# A minibinder against an FHA domain-containing protein

The target was an FHA domain-containing protein from the Terrabacteria group.

Target sequence: MAVRHGAPTGEEVPLLGQRLVVGRFDPETGPVDVDLSASADAAHISRQHGELSREADGRWVVRDLGSTNGVFVKAGADPAFGPRITAPRPLSNGDEVAFGNARFIFKTE

Starting binder sequence: SPAERRALLYRLLARYGMSARQIAKMVPLMPPDEARRARRVYRRLERAVERMMRGGGEEEAERLLRELRSIYLAAARRLGVPPLEQRPGSQ

Predicted starting complex, target first:
Amino acid sequence: MAVRHGAPTGEEVPLLGQRLVVGRFDPETGPVDVDLSASADAAHISRQHGELSREADGRWVVRDLGSTNGVFVKAGADPAFGPRITAPRPLSNGDEVAFGNARFIFKTE
Amino acid sequence: SPAERRALLYRLLARYGMSARQIAKMVPLMPPDEARRARRVYRRLERAVERMMRGGGEEEAERLLRELRSIYLAAARRLGVPPLEQRPGSQ
């Protein structure tokens, strides 16, 4: 069976484009590329929380856009998340990224 | 109100791992037949959400969201875009 039964919020989020804003929709700031408005902790996610961008060499980088609750990365080999990032952080296949408490696994094909 | 309808629509899209911005970027990259289907499904979803504001339309909206997500993921796979996978415990 190719399709697993599960909650919609457990689904993949495709990353189309070169620069994607991660956050939650607000009428004043408009839509974002990765919208976390359906997250249980949406109130703790900034409207423009982070950014995922693809560099010219194809590598992905995550940035904190001045969020209240931070952006965090756990390298795939590490047992735990590192501290709140303060500079752009390259991402590798299998790394985990958290926007506040919303956690994701970054995967390449 | 139109603002409330838009917020509800975008929240529903977010539940399915989509956003209006990403859909707008993805649809032009689809084959013409698929793009027409995606646009038709999106317009029907907008109307279903309008009915939800008046106490109906939830089942239709869910069907349309699943259909739109199917089209969206097929396009993403064809284009080779990487996914983020939401952890099950991220509620």

All structures here were predicted, and the effect of each edit was inferred from a computed assessment of the interface, not measured.

## The C-terminal strand

The first trial was E85F. The binder's Glu85 had paired its backbone with the target's Ile105 and formed a salt bridge with Lys107, while lying near the like-charged Glu12. The edit scored above the starting design and became the incumbent. The pose shifted, and Phe85 bonded to the backbone of Val13 and packed into a hydrophobic patch made of the target's Val13, Val34, Leu52, Phe99, Phe104 and Phe106. The binder's Leu84 had previously held much of this site, so the strand had apparently slid by one residue. Burying a large aromatic ring probably outweighed the lost salt bridge.

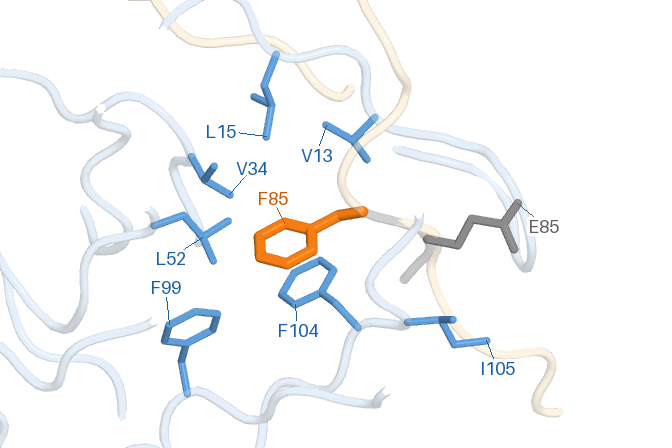
E85F near the target's Val13, Leu52, Phe99 and Phe104, with the old side chain in gray, the new one in orange and target residues in blue. Here and below, any dashes link polar atoms that lie close in one sampled model; the text follows the consensus of the predictions, so the two can differ.

## The first helix

R6E replaced a binder arginine that rested on the target's Phe25. Predicted binding was stronger, and the incumbent now carried R6E+E85F. Glu6 touched the same ring, so its own contacts did not explain the gain. Elsewhere, the binder's Arg15 gained a hydrogen bond to Thr9, and Pro83 paired with the backbone of Leu15.

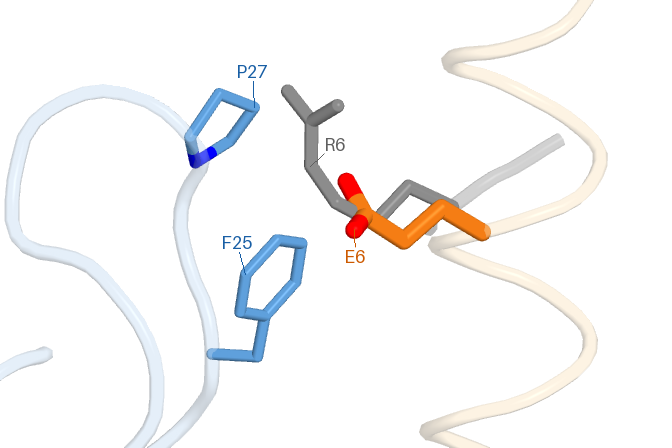
R6E beside the target's Phe25 and Pro27.

Next came R11D, at an arginine lying against the target's Ser37 and Ala38. It scored far below the incumbent. Asp11 hardly reached either residue. The shorter side chain probably left this surface uncovered, and its negative charge may have been unwelcome near the target's Asp35.

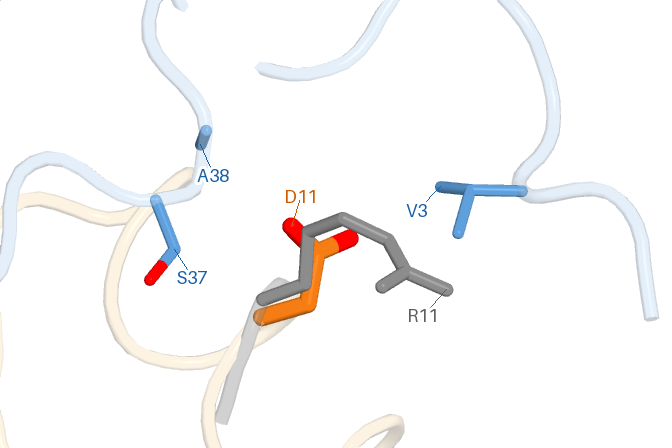
R11D with the target's Val3, Ser37 and Ala38.

Y10R changed a binder tyrosine that packed against the target's Phe25. Predicted binding was about the same, so the incumbent stayed. Arg10 kept the contact, perhaps because its flat guanidinium group could lie against a ring much as tyrosine did.

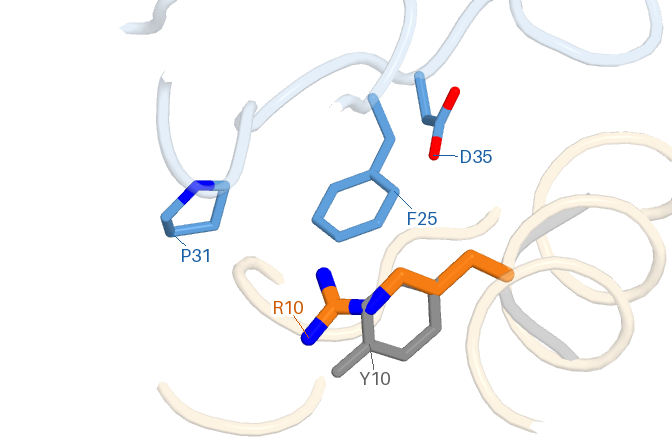
Y10R with the target's Phe25, Pro31 and Asp35.

## The second helix and the target's Asp33

The binder's Gln22, edited in Q22Y, had touched the target's Leu16 and Asp33, hydrogen-bonding to the backbone of the first and the side chain of the second. With tyrosine there, the design scored far below the incumbent. No reliable pose emerged, so the new contacts could not be read. A bulky ring was probably a poor substitute for a slim amide that served both partners.

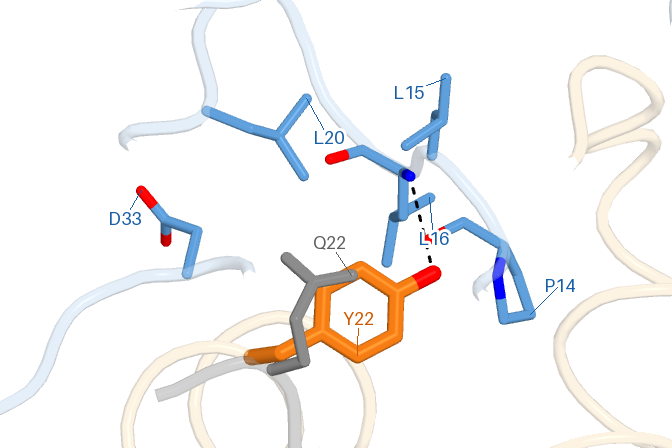
Q22Y with the target's Leu15, Leu16 and Asp33.

R21Y altered the neighboring arginine, which lay along the target's Pro31, Val32 and Asp33 and formed a salt bridge with the aspartate. Predicted binding was much weaker. Tyr21 still covered the same stretch but could not make the salt bridge, suggesting that positive charge mattered here beyond simple packing.

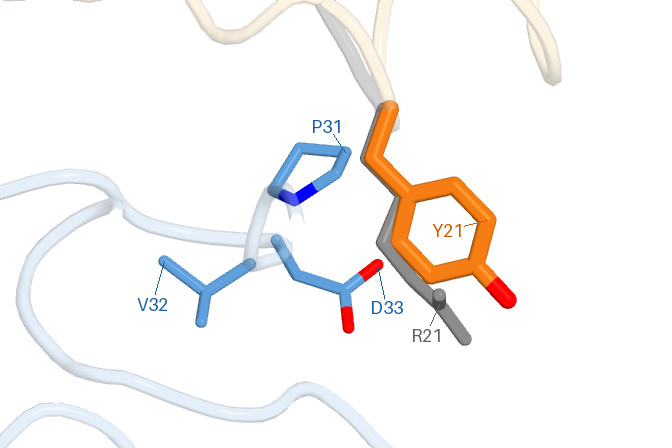
R21Y against the target's Pro31, Val32 and Asp33.

## Around the target's N-terminal segment

In R87I, the edited residue was an arginine just past the binder's strand, touching the target's Phe104 and sharing a backbone hydrogen bond with Glu11. The variant scored well below the incumbent. Ile87 kept both contacts and added packing on Ala7 and Thr9, but the binder's Pro83 lost its pairing with Leu15. A branched, nonpolar residue may have suited this rather polar edge poorly.

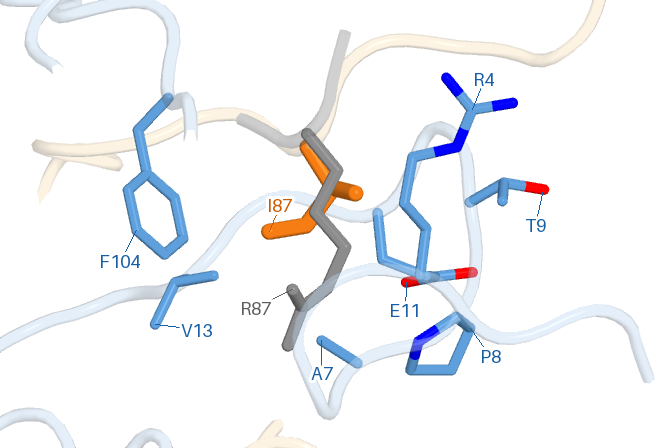
R87I with the target's Ala7, Thr9, Glu11 and Phe104.

A14L enlarged a first-helix alanine that sat against the target's Asp35. Predicted binding fell sharply, and the complex could not be modelled with confidence. The helix probably approached too closely to leave room for leucine.

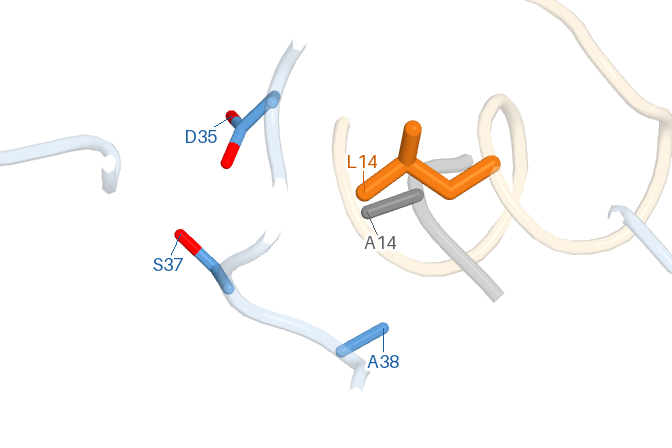
A14L near the target's Asp35, Ser37 and Ala38.

The following trial, R15N, concerned a binder arginine whose backbone hydrogen-bonded to the target's Thr9 and Gly10. It scored below the incumbent. Asn15 retained only the bond to Gly10. Since these were backbone contacts, any influence of the side chain on them was probably indirect.

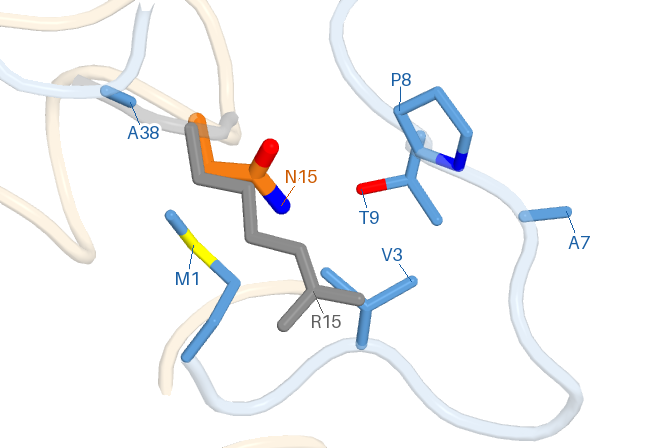
R15N with the target's Ala7, Pro8, Thr9 and Ala38.

## The fourth helix and the target's Pro14

A76G removed the methyl group with which the binder's Ala76 touched the target's Pro14. Predicted binding weakened. Gly76 made almost no contact with the proline, and the binder's Arg69 lost its hydrogen bond to the backbone of Glu12. Glycine probably both left a gap and made the helix less stable.

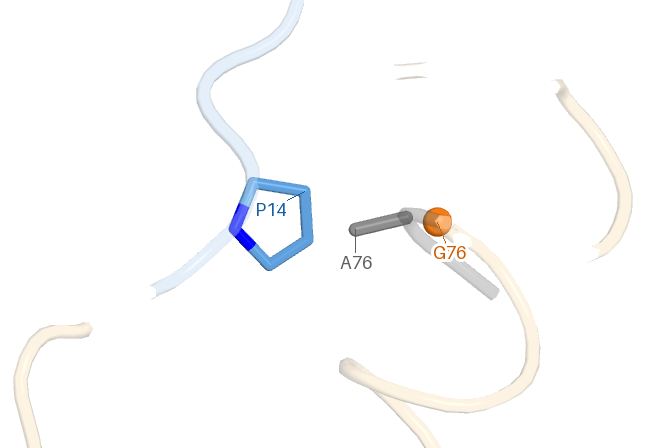
A76G beside the target's Pro14.

## The target's Gly10 and its neighbors

R87M returned to the binder arginine that contacted the target's Glu11 and Phe104. This design scored below the incumbent. Met87 preserved those contacts and also touched Gly10, while Pro83 again lost its pairing with Leu15. Methionine's flexibility may have made it less costly than isoleucine, but neither nonpolar residue matched arginine, hinting at a preference for polarity or charge.

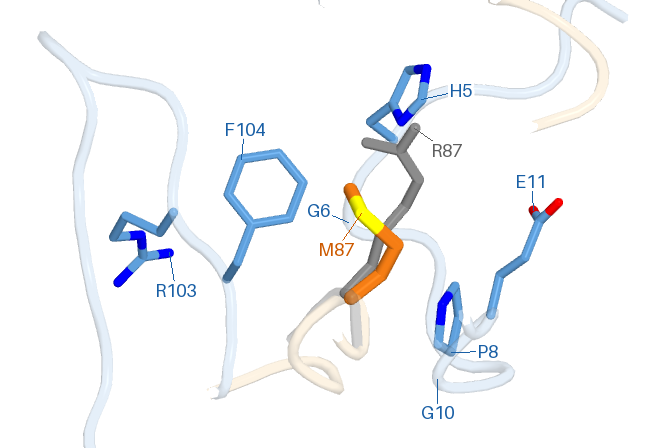
R87M with the target's Gly10, Glu11, Arg103 and Phe104.

R15Y put a ring in place of the binder arginine bonded to the target's Thr9 and Gly10. Predicted binding was probably weaker, although this result was less certain, and the incumbent was kept. Tyr15 lost both hydrogen bonds and packed on Pro8 and Ala38 instead. Like asparagine, it may have held the target's N-terminal segment less favorably than arginine did.

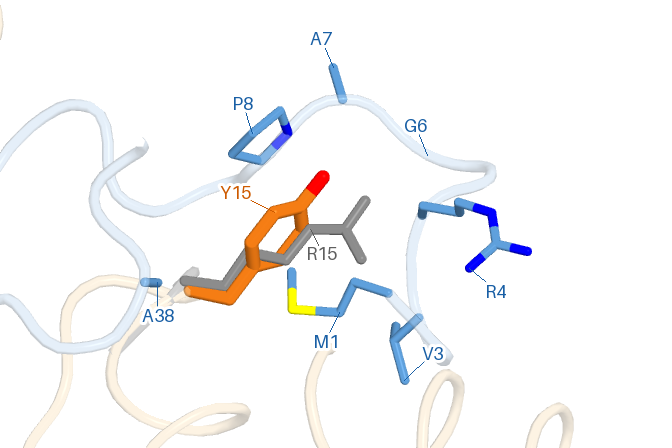
R15Y with the target's Ala7, Pro8 and Ala38.

## The strand and the helix beside it

P83V changed the binder proline that paired with the backbone of the target's Leu15 and packed on Leu15, Trp60 and Phe106. It scored above the incumbent and was carried forward with R6E+E85F. Val83 packed on Glu12 and Pro14 and bonded to the backbone of Lys107. The strand had evidently returned to its starting register, with Leu84 back in the hydrophobic patch and Phe85 against Glu12. Valine favors strands and has the backbone NH that proline lacks, which may have improved the pairing.

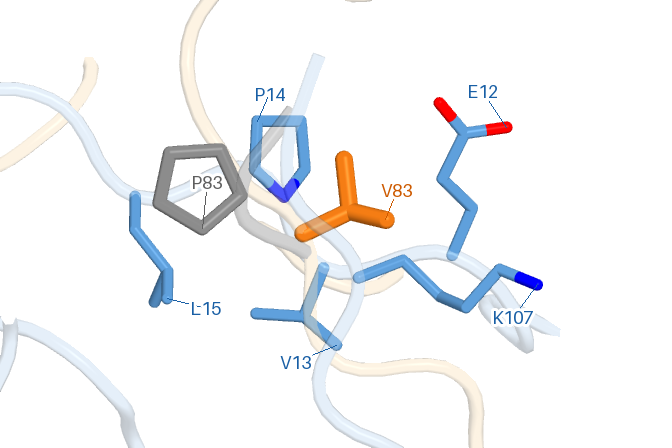
P83V with the target's Glu12, Pro14, Leu15 and Lys107, the old binder overlaid on the new pose.

L73I swapped isomers at a fourth-helix position touching the target's Glu12 and Pro14. Predicted binding was essentially unchanged, and the edit was not kept. Ile73 touched the same residues, suggesting that either shape supplied enough nonpolar surface.

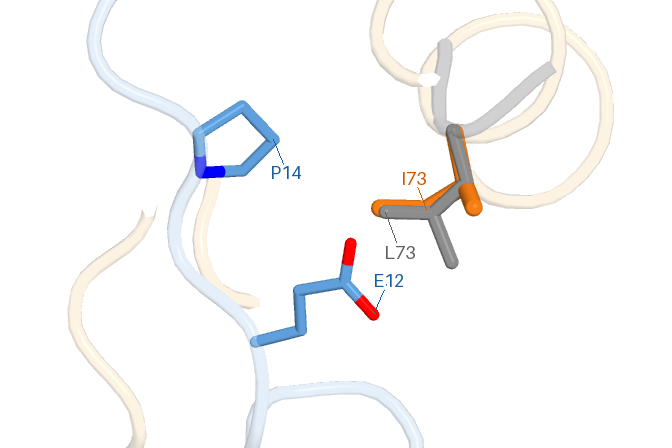
L73I against the target's Glu12 and Pro14.

The binder's Pro82, replaced in P82L, now held the backbone bond to the target's Leu15 and packed on Trp60, Phe106 and Thr108. The variant scored level with the incumbent, which stayed. Leu82 kept all but the Thr108 contact, so the site seemed to need a hydrophobic residue more than proline's particular ring.

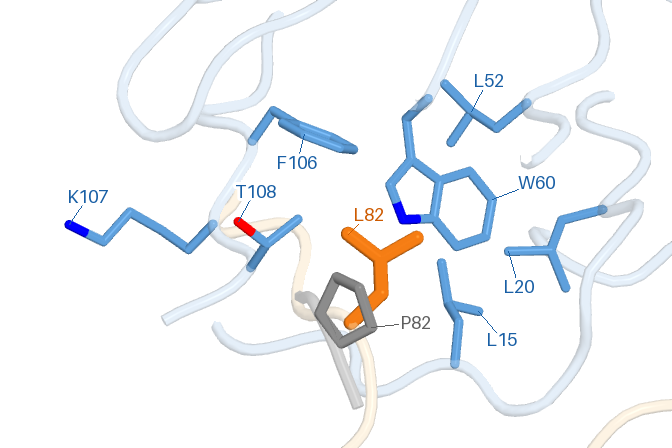
P82L with the target's Leu15, Trp60, Phe106 and Thr108.

## The target's Phe25 and Leu16

Y10K revisited the binder tyrosine on the target's Phe25. Predicted binding was weaker than the incumbent's. Lys10 still touched the ring, so the contacts alone gave no explanation. Lysine lacks the flat group shared by tyrosine and arginine, which may have mattered, though arginine had been tested on an earlier incumbent.

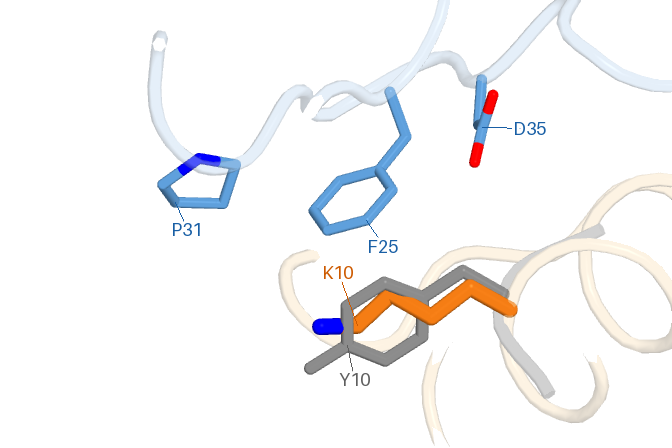
Y10K with the target's Phe25, Pro31 and Asp35.

V81N made a polar residue of the binder valine nestled against the target's Pro14, Leu15 and Leu16. It scored below the incumbent. Asn81 gained a hydrogen bond to the backbone of Leu15 but left Pro14, and the binder's Lys25 and Leu29 came off Leu16. The new bond probably did not repay the lost hydrophobic packing.

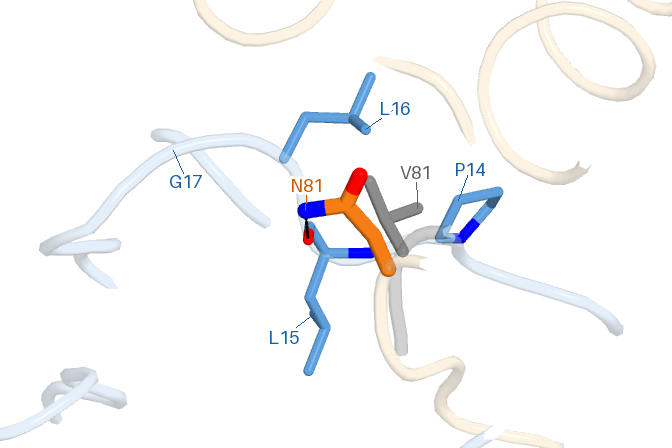
V81N with the target's Pro14, Leu15 and Leu16.

## The whole interface

The best design carried R6E+P83V+E85F and scored far above the starting binder.

Final binder sequence: SPAEREALLYRLLARYGMSARQIAKMVPLMPPDEARRARRVYRRLERAVERMMRGGGEEEAERLLRELRSIYLAAARRLGVPVLFQRPGSQ

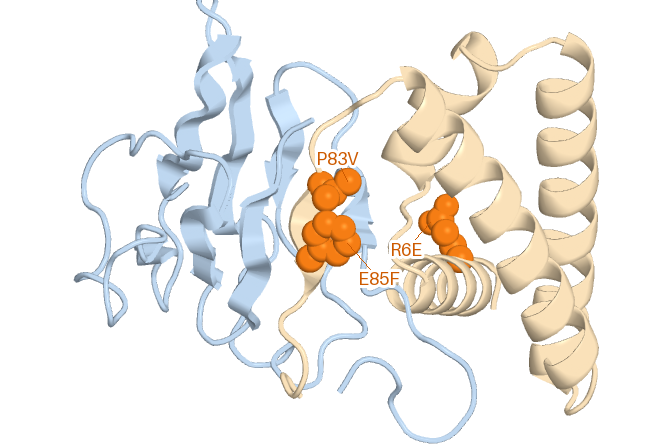
The final complex, with the target in pale blue, the binder in pale orange and the side chains that differ from the start as orange spheres.

The predictions favored a binder strand paired with the target's backbone on both sides, along Glu11 to Leu15 and Arg103 to Lys107. They preferred valine at binder position 83 and phenylalanine at 85, with Leu84 covering the target's Leu52, Phe104 and Phe106. Phe85 was not retested after it left that patch. Around the target's Pro14, Leu16 and Trp60, they favored nonpolar binder residues: leucine or isoleucine at 73, alanine at 76, valine at 81, and proline or leucine at 82.

The target's Asp33 was best met by the binder's Arg21 and Gln22. Arginine also beat the alternatives tried at 11, 15 and 87, and in the final model Arg87 formed a salt bridge with the target's Glu96. The first helix did best with a small residue at 14, tyrosine or arginine at 10 and, for unclear reasons, glutamate at 6. The predictions argued against bulk at 14 or 22, loss of charge at 21, aspartate at 11, lysine at 10, glycine at 76, asparagine at 81 and nonpolar replacements at 87.